# Side-chain swaps in a nanobody against Moorella ThiS

The nanobody covers a patch of strands and loops on the Moorella sulfur carrier protein ThiS, where aliphatic side chains lie beside aspartate, glutamate and lysine.

Target sequence: MSKTRRVGDKLMIEVWVNGKQLQVDRGTTVTGLLAREGLLTPIATVAVNDKLLPRQDWDYRLREGDRVEVISLMEGG

Starting nanobody: EVKLVESGGGLVQPGGSLRLSCAASGRTDGIYLMGWYRQTPGKQRDLVAGIYIDGAKQYGDSVKGRFTISRDNTKNTVYLQMNSLKPEDTAVYYCAARVVDFEALRIPRYWGQGTQVTVSS

The two are predicted to dock like this:
């Protein structure tokens, strides 16, 4: 019998960040994820499931299986 | 709309080398990731190599140490140097680009038409 966490009982969820699978606490926001991973910068652009997420919406709570792309667009020198 | 054009494929003996090129044209200013995938009949396209706009590189496990991705100064052309080629590297190689589209609020992916690489003695 597998001992893997089940969706209904999990305190953690799995998400993808730039193609790497990570576990985060249920209820984690985009801001919280970026801060934890050292990706919270003034130049970050974020997409969730192929949709750009404006910075004002980074309080979005991540869901199981979400695919997050964090893009650092370097503007000027 | 981004158009990708690959070149450099061909037939080579095991242990040989090839260099693939991919040139992007069209609305290229939003490209944040370019790279290469490969596909054998009946299978999904597998990541071979990618390069992000900030220069970070990624490689598939089976090609690490043998393949190198690079790009030119304009960042609109990427190259894949393939060394120590093996028969299992035989595939159609596709250039791919991911683009930030601030108007559509999406990150679409574009594909080239592919170039055949055949490694056979």
């Amino acid at each position: 019998m597998s001992k893997t966490r089940r969706v209904g009982d999990k305190l953690m969820i799995e998400v993808w960040v730039n193609g790497k699978q990570l576990q985060v606490d249920r209820g984690t926001t985009v801001t919280g994820l970026l801060a934890r991973e050292g990706l919270l910068t003034p130049i970050a652009t974020v997409a969730v499931n192929d949709k750009l997420l404006p910075r004002q919406d980074w309080d979005y709570r991540l869901r199981e299986g979400d695919r997050v792309e964090v893009i650092s667009l370097m503007e000027g020198g | 709309e981004v158009k990708l054009v690959e070149s450099g494929g061909g037939l080579v003996q095991p242990g040989g080398s090839l260099r693939l090129s991919c040139a992007a044209s069209g609305r290229t200013d939003g490209i944040y990731l370019m790279g290469w995938y490969r596909q054998t009949p009946g299978k999904q396209r597998d990541l071979v190599a990618g390069i992000y706009i900030d220069g970070a590189k990624q490689y598939g496990d089976s090609v690490k140490g043998r393949f190198t991705i690079s790009r030119d100064n304009t960042k609109n052309t990427v190259y894949l140097q393939m060394n120590s080629l093996k028969p299992e590297d035989t595939a159609v190689y596709y250039c791919a680009a991911r683009v930030v589209d601030f108007e559509a609020l999406r990150i679409p992916r574009y594909w080239g038409q592919g170039t055949q690489v055949t490694v056979s003695s």

All structures and outcomes here are computed predictions, and real binding may differ. Residues are numbered sequentially along each chain, without an antibody numbering scheme. Each candidate is made from and compared with the reference, the best design up to that point.

## Proline in place of Leu105

With proline at this CDR3 position, the candidate scores far below the reference. Leu105 rests against target Leu52, and their backbones share a hydrogen bond; the variant has no reliable placement. Proline lacks an amide hydrogen and restricts the backbone, so it probably disrupts this pairing.

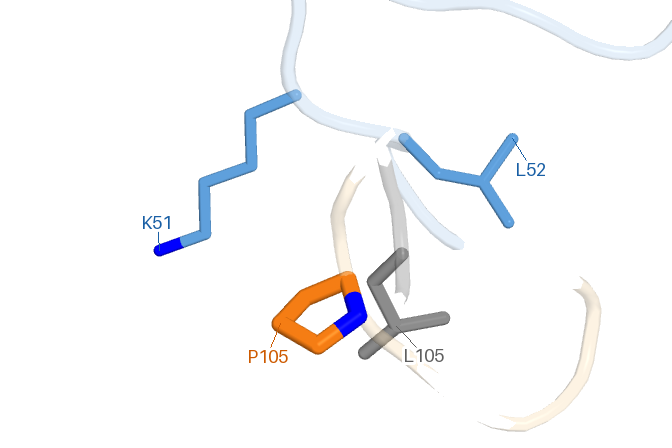
Proline (orange) in place of Leu105 (gray), with target Lys51 and Leu52 (blue). Each close-up shows one of several predicted models, with close polar atoms joined by dashes; only those that persist from model to model count as bonds in the text.

## Glutamate in place of both Asp101 and Arg106

The predicted effect of these two CDR3 glutamates is strongly negative. Asp101 only grazes target Leu52, while Arg106 lies against target Lys51 despite their like charges. Glutamate might seem a better partner for lysine, but no convincing complex forms, and neither swap can be blamed alone.

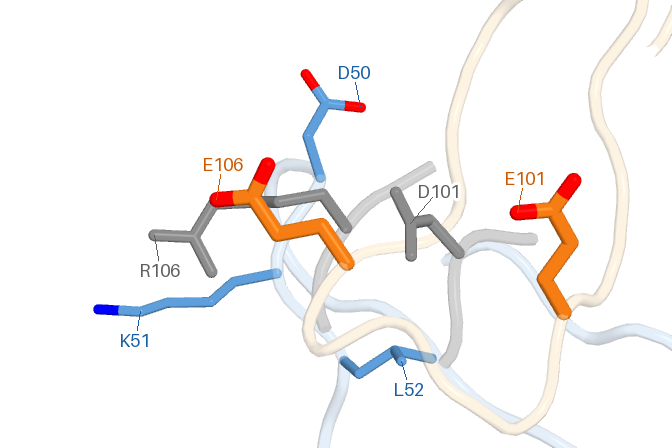
Glutamates in place of Asp101 and Arg106, with target Asp50, Lys51 and Leu52.

## Tyrosine in place of Phe102, histidine in place of Ile107

The modelled interface deteriorates sharply with this CDR3 pair. Phe102 contacts target Thr45, Leu52 and Leu73; Ile107 contacts target Ala47, Asp50 and Glu69 and pairs with the Asp50 backbone. The variant's position is uncertain, perhaps because polar groups suit these packed sites poorly.

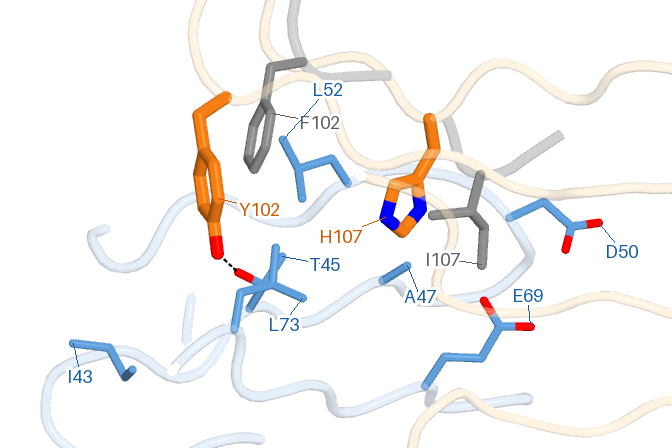
Tyrosine in place of Phe102 and histidine in place of Ile107, with target residues including Ala47, Leu52 and Leu73.

## Methionine in place of Arg98, tyrosine in place of Arg106

Replacing both CDR3 arginines is computed to be highly unfavorable. Methionine cannot keep the salt bridge from Arg98 to target Asp50, and no dependable pose emerges. That loss may outweigh any relief from removing a positive charge beside target Lys51.

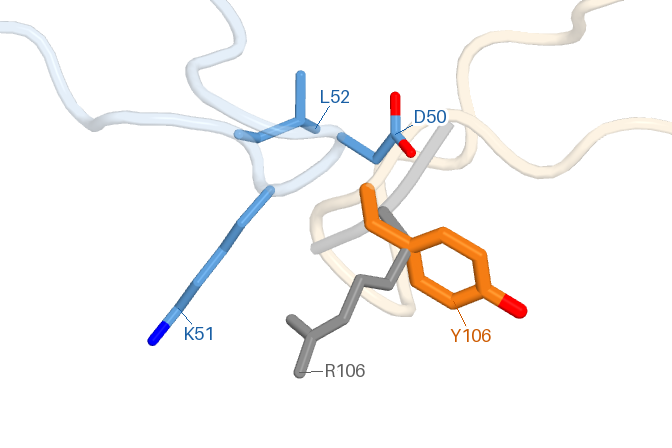
Tyrosine in place of Arg106, with target Asp50, Lys51 and Leu52.

## Valine in place of Ile53, serine in place of Arg106

With these smaller side chains, the candidate scores about level with the reference, which is retained. In CDR2, valine gives up the packing of Ile53 against target Leu73 and merely brushes target Ser72. Serine skims target Asp50 and Leu52, shedding both packing and charge repulsion at target Lys51. The effects may be small or may cancel.

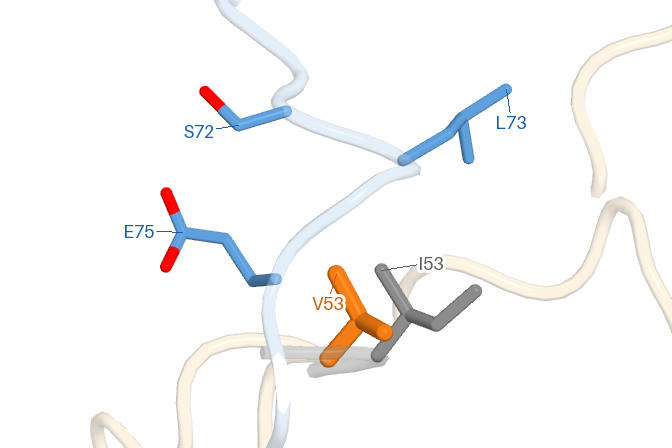
Valine in place of Ile53, with target Ser72, Leu73 and Glu75.

## Isoleucine in place of Val100, proline in place of Leu105

This CDR3 combination is far inferior by the score. Val100 sits against target Leu52 and Ile71, but the variant cannot be placed with confidence. Proline alone has a similar outcome, so little can be inferred about isoleucine.

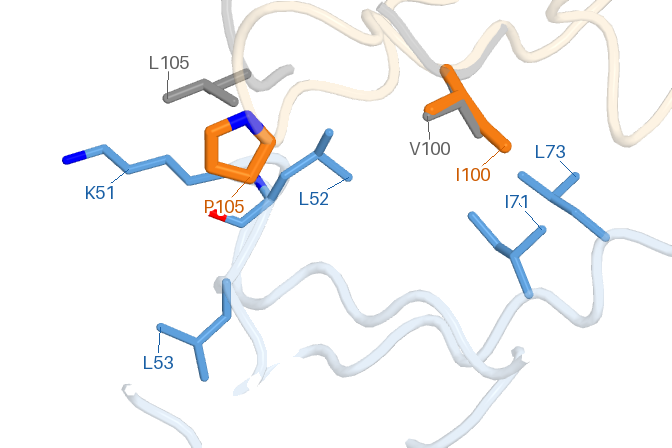
Isoleucine in place of Val100 and proline in place of Leu105, overlaid on the reference pose near target Leu52 and Ile71.

## Leucine in place of Tyr32, lysine in place of Arg106

Together, these swaps score far below the reference. Tyr32, in CDR1, hydrogen-bonds to target Glu69 and leans on target Ile71; the new contacts are unresolved. Since lysine preserves the charge at 106, losing the ring is the likelier cause, though it is not isolated.

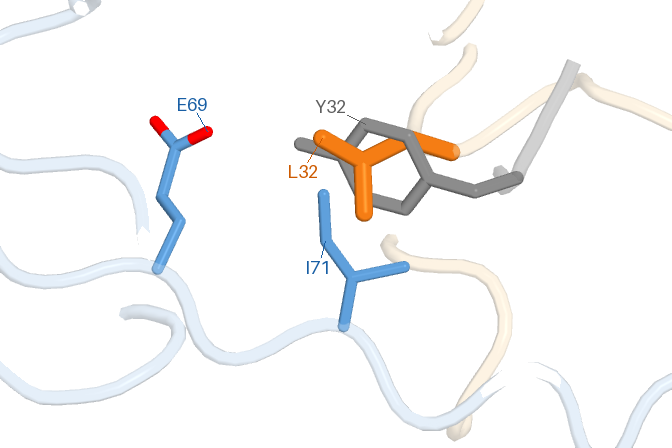
Leucine in place of Tyr32, with target Glu69 and Ile71.

## Tyrosine in place of Arg98

On its own, tyrosine at 98 has a large negative predicted effect. A neutral ring cannot reproduce the salt bridge to target Asp50, and the nanobody loses its well-defined placement. This suggests that the charge pair anchors CDR3.

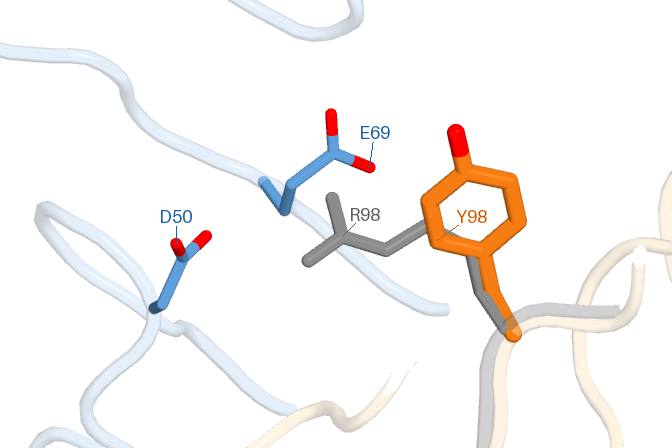
Tyrosine in place of Arg98, overlaid on the reference pose with target Asp50 and Glu69.

## Serine in place of Tyr32, tyrosine in place of Arg98

Combining these swaps is computed to be very unfavorable. The salt bridge to target Asp50 and the ring against target Ile71 are both removed, leaving no trustworthy pose. Tyrosine at 98 suffices for such a drop, which masks the effect of serine.

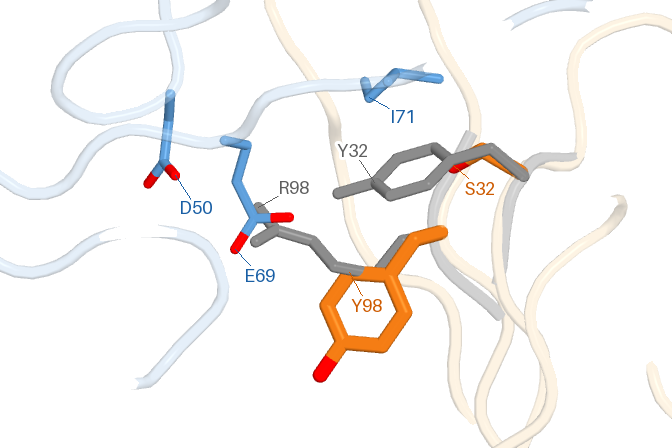
Serine in place of Tyr32 and tyrosine in place of Arg98, overlaid on the reference pose with target Asp50, Glu69 and Ile71.

## Asparagine in place of Gly30, glycine in place of Leu105

The modelled interface improves with this pair, and both swaps enter the reference. Position 30, in CDR1, has no consistent target contact before or after. Gly105 keeps the backbone hydrogen bond to target Leu52 without the side-chain packing, and binder Phe102 loses contact with target Thr45. These contacts do not explain the gain, and neither swap can take sole credit.

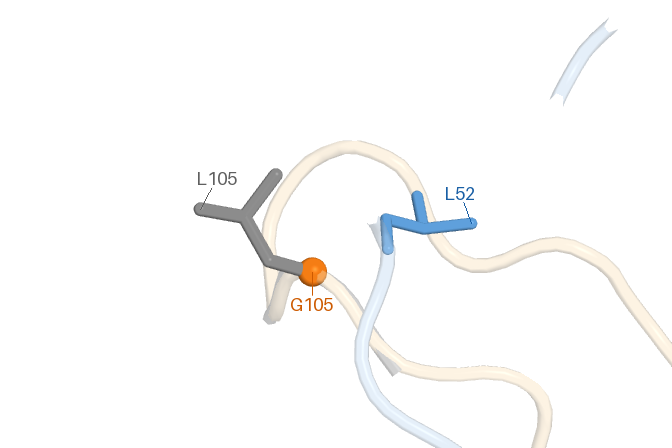
Glycine in place of Leu105, with target Leu52.

## Leucine in place of both Val100 and Gly105

The candidate with two added CDR3 leucines is inferior by the score. Leu100 meets target Leu52, Ile71 and Leu73, as valine does in the reference. Binder Leu105 and Ile107 gain packing against target Leu52, but binder Phe102 parts from target Leu73. The extra bulk may shift the loop's seating.

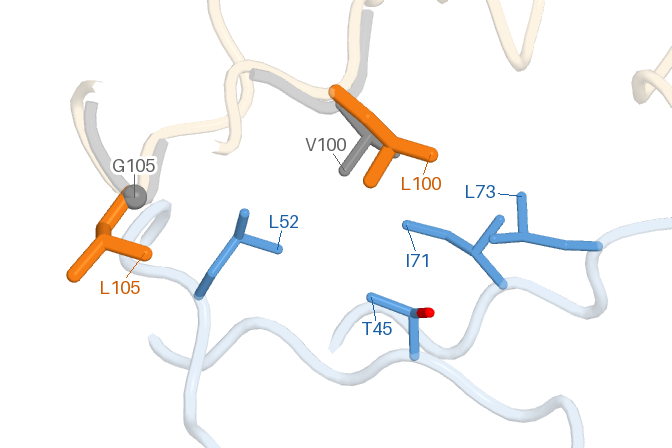
Leucines in place of Val100 and Gly105, with target Thr45, Leu52, Ile71 and Leu73.

## Leucine in place of Tyr52

Leucine at this CDR2 position scores below the reference. Binder Tyr52 lightly touches target Asn18, whereas leucine makes no persistent contact. The longer, polar-tipped tyrosine may be better suited to reaching this target loop.

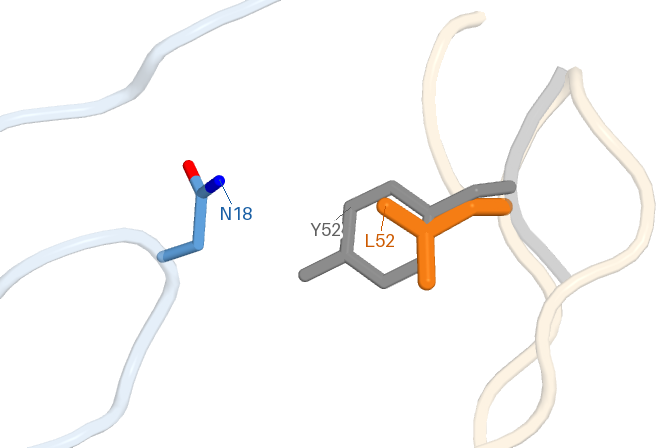
Leucine in place of binder Tyr52, with target Asn18.

## Histidine in place of Tyr52, asparagine in place of Arg98

For this pair, the predicted effect is severely negative. The original residues brush target Asn18 and bridge to target Asp50, respectively; the variant finds no secure position. Short, neutral asparagine cannot maintain the salt bridge, although histidine may also contribute.

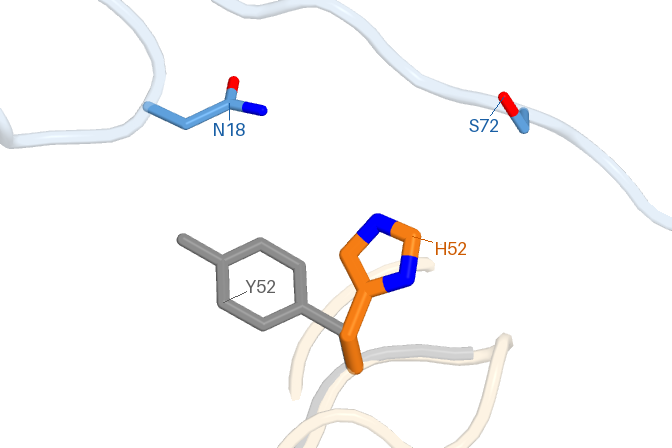
Histidine in place of binder Tyr52, overlaid on the reference pose with target Asn18 and Ser72.

## Phenylalanine in place of Tyr32

Phenylalanine at 32 is superior by the score and is carried forward. The hydrogen bond to target Glu69 disappears, but the ring now packs against both that residue and target Ile71. Binder Asp54 also comes near the like-charged target Glu75. Ring packing appears to matter more here than the hydroxyl.

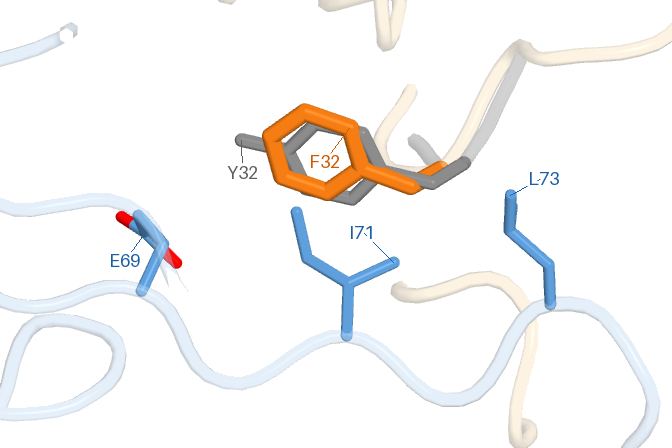
Phenylalanine in place of Tyr32, with target Glu69, Ile71 and Leu73.

## Glycine in place of Asp101

With glycine at 101, the modelled interface deteriorates greatly. The marginal contact of Asp101 with target Leu52 does not explain the loss of a reliable pose. Aspartate may instead help hold CDR3 in shape, a role that flexible glycine, and possibly the longer glutamate tried earlier, cannot fill.

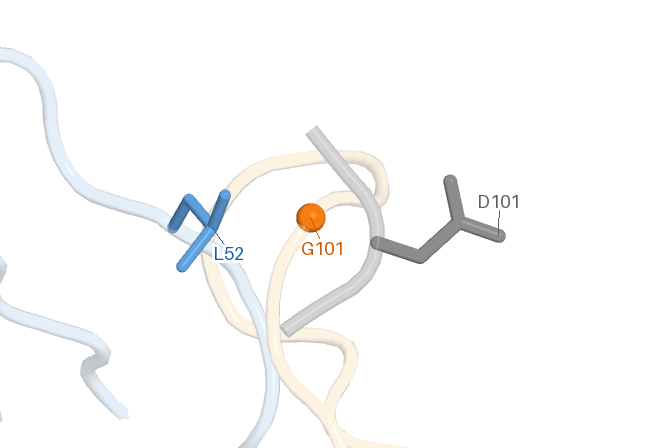
Glycine in place of Asp101, overlaid on the reference pose with target Leu52.

## Isoleucine in place of Phe32

Isoleucine at 32 is computed to be strongly unfavorable. Phe32 covers target Glu69 and Ile71, while the variant has no credible docked arrangement. A branched side chain probably cannot replace the flat ring, consistent with the earlier leucine and serine candidates.

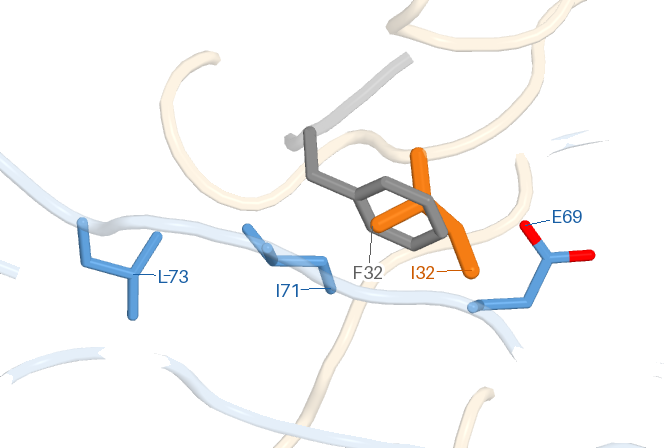
Isoleucine in place of Phe32, with target Glu69, Ile71 and Leu73.

## The final design and the target's preferences

The best design carries asparagine in place of Gly30, phenylalanine in place of Tyr32 and glycine in place of Leu105. It scores far above the start, with a confidently predicted interface.

Final nanobody: EVKLVESGGGLVQPGGSLRLSCAASGRTDNIFLMGWYRQTPGKQRDLVAGIYIDGAKQYGDSVKGRFTISRDNTKNTVYLQMNSLKPEDTAVYYCAARVVDFEAGRIPRYWGQGTQVTVSS

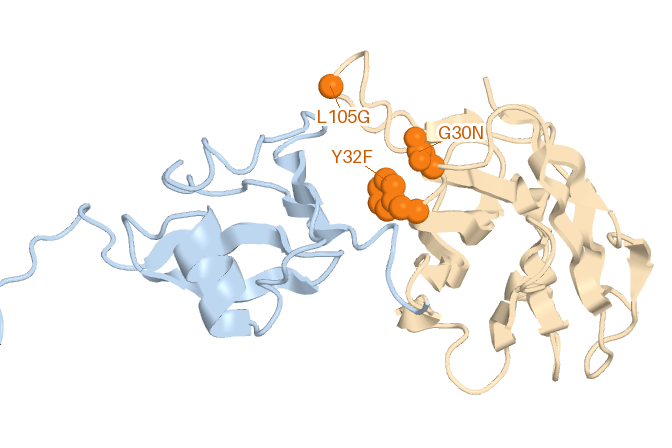
The final complex, with ThiS in pale blue, the nanobody in pale orange and the changed side chains as orange spheres.

The predictions favor a binder whose CDR3 pairs its backbone with target Leu52 and Asp50, through positions 105 and 107, and offers Arg98 to target Asp50. Glycine suffices at 105, while isoleucine at 107 covers target Ala47 and Glu69. The hydrophobic patch of target Leu52, Ile71 and Leu73 suits a compact valine at 100 and phenylalanines at 32 and 102.

Binder Asp101 and Tyr52 are also favored. In the final model, Tyr52 hydrogen-bonds to target Glu69 and the target Asn18 backbone, and binder Asn30 reaches target Leu73. Binder positions 53 and 106 appear more permissive, accepting valine and serine together.

The predictions disfavor proline at 105, a neutral residue at 98, a nonaromatic one at 32, glycine at 101, leucine at binder position 52, and paired leucines at 100 and 105.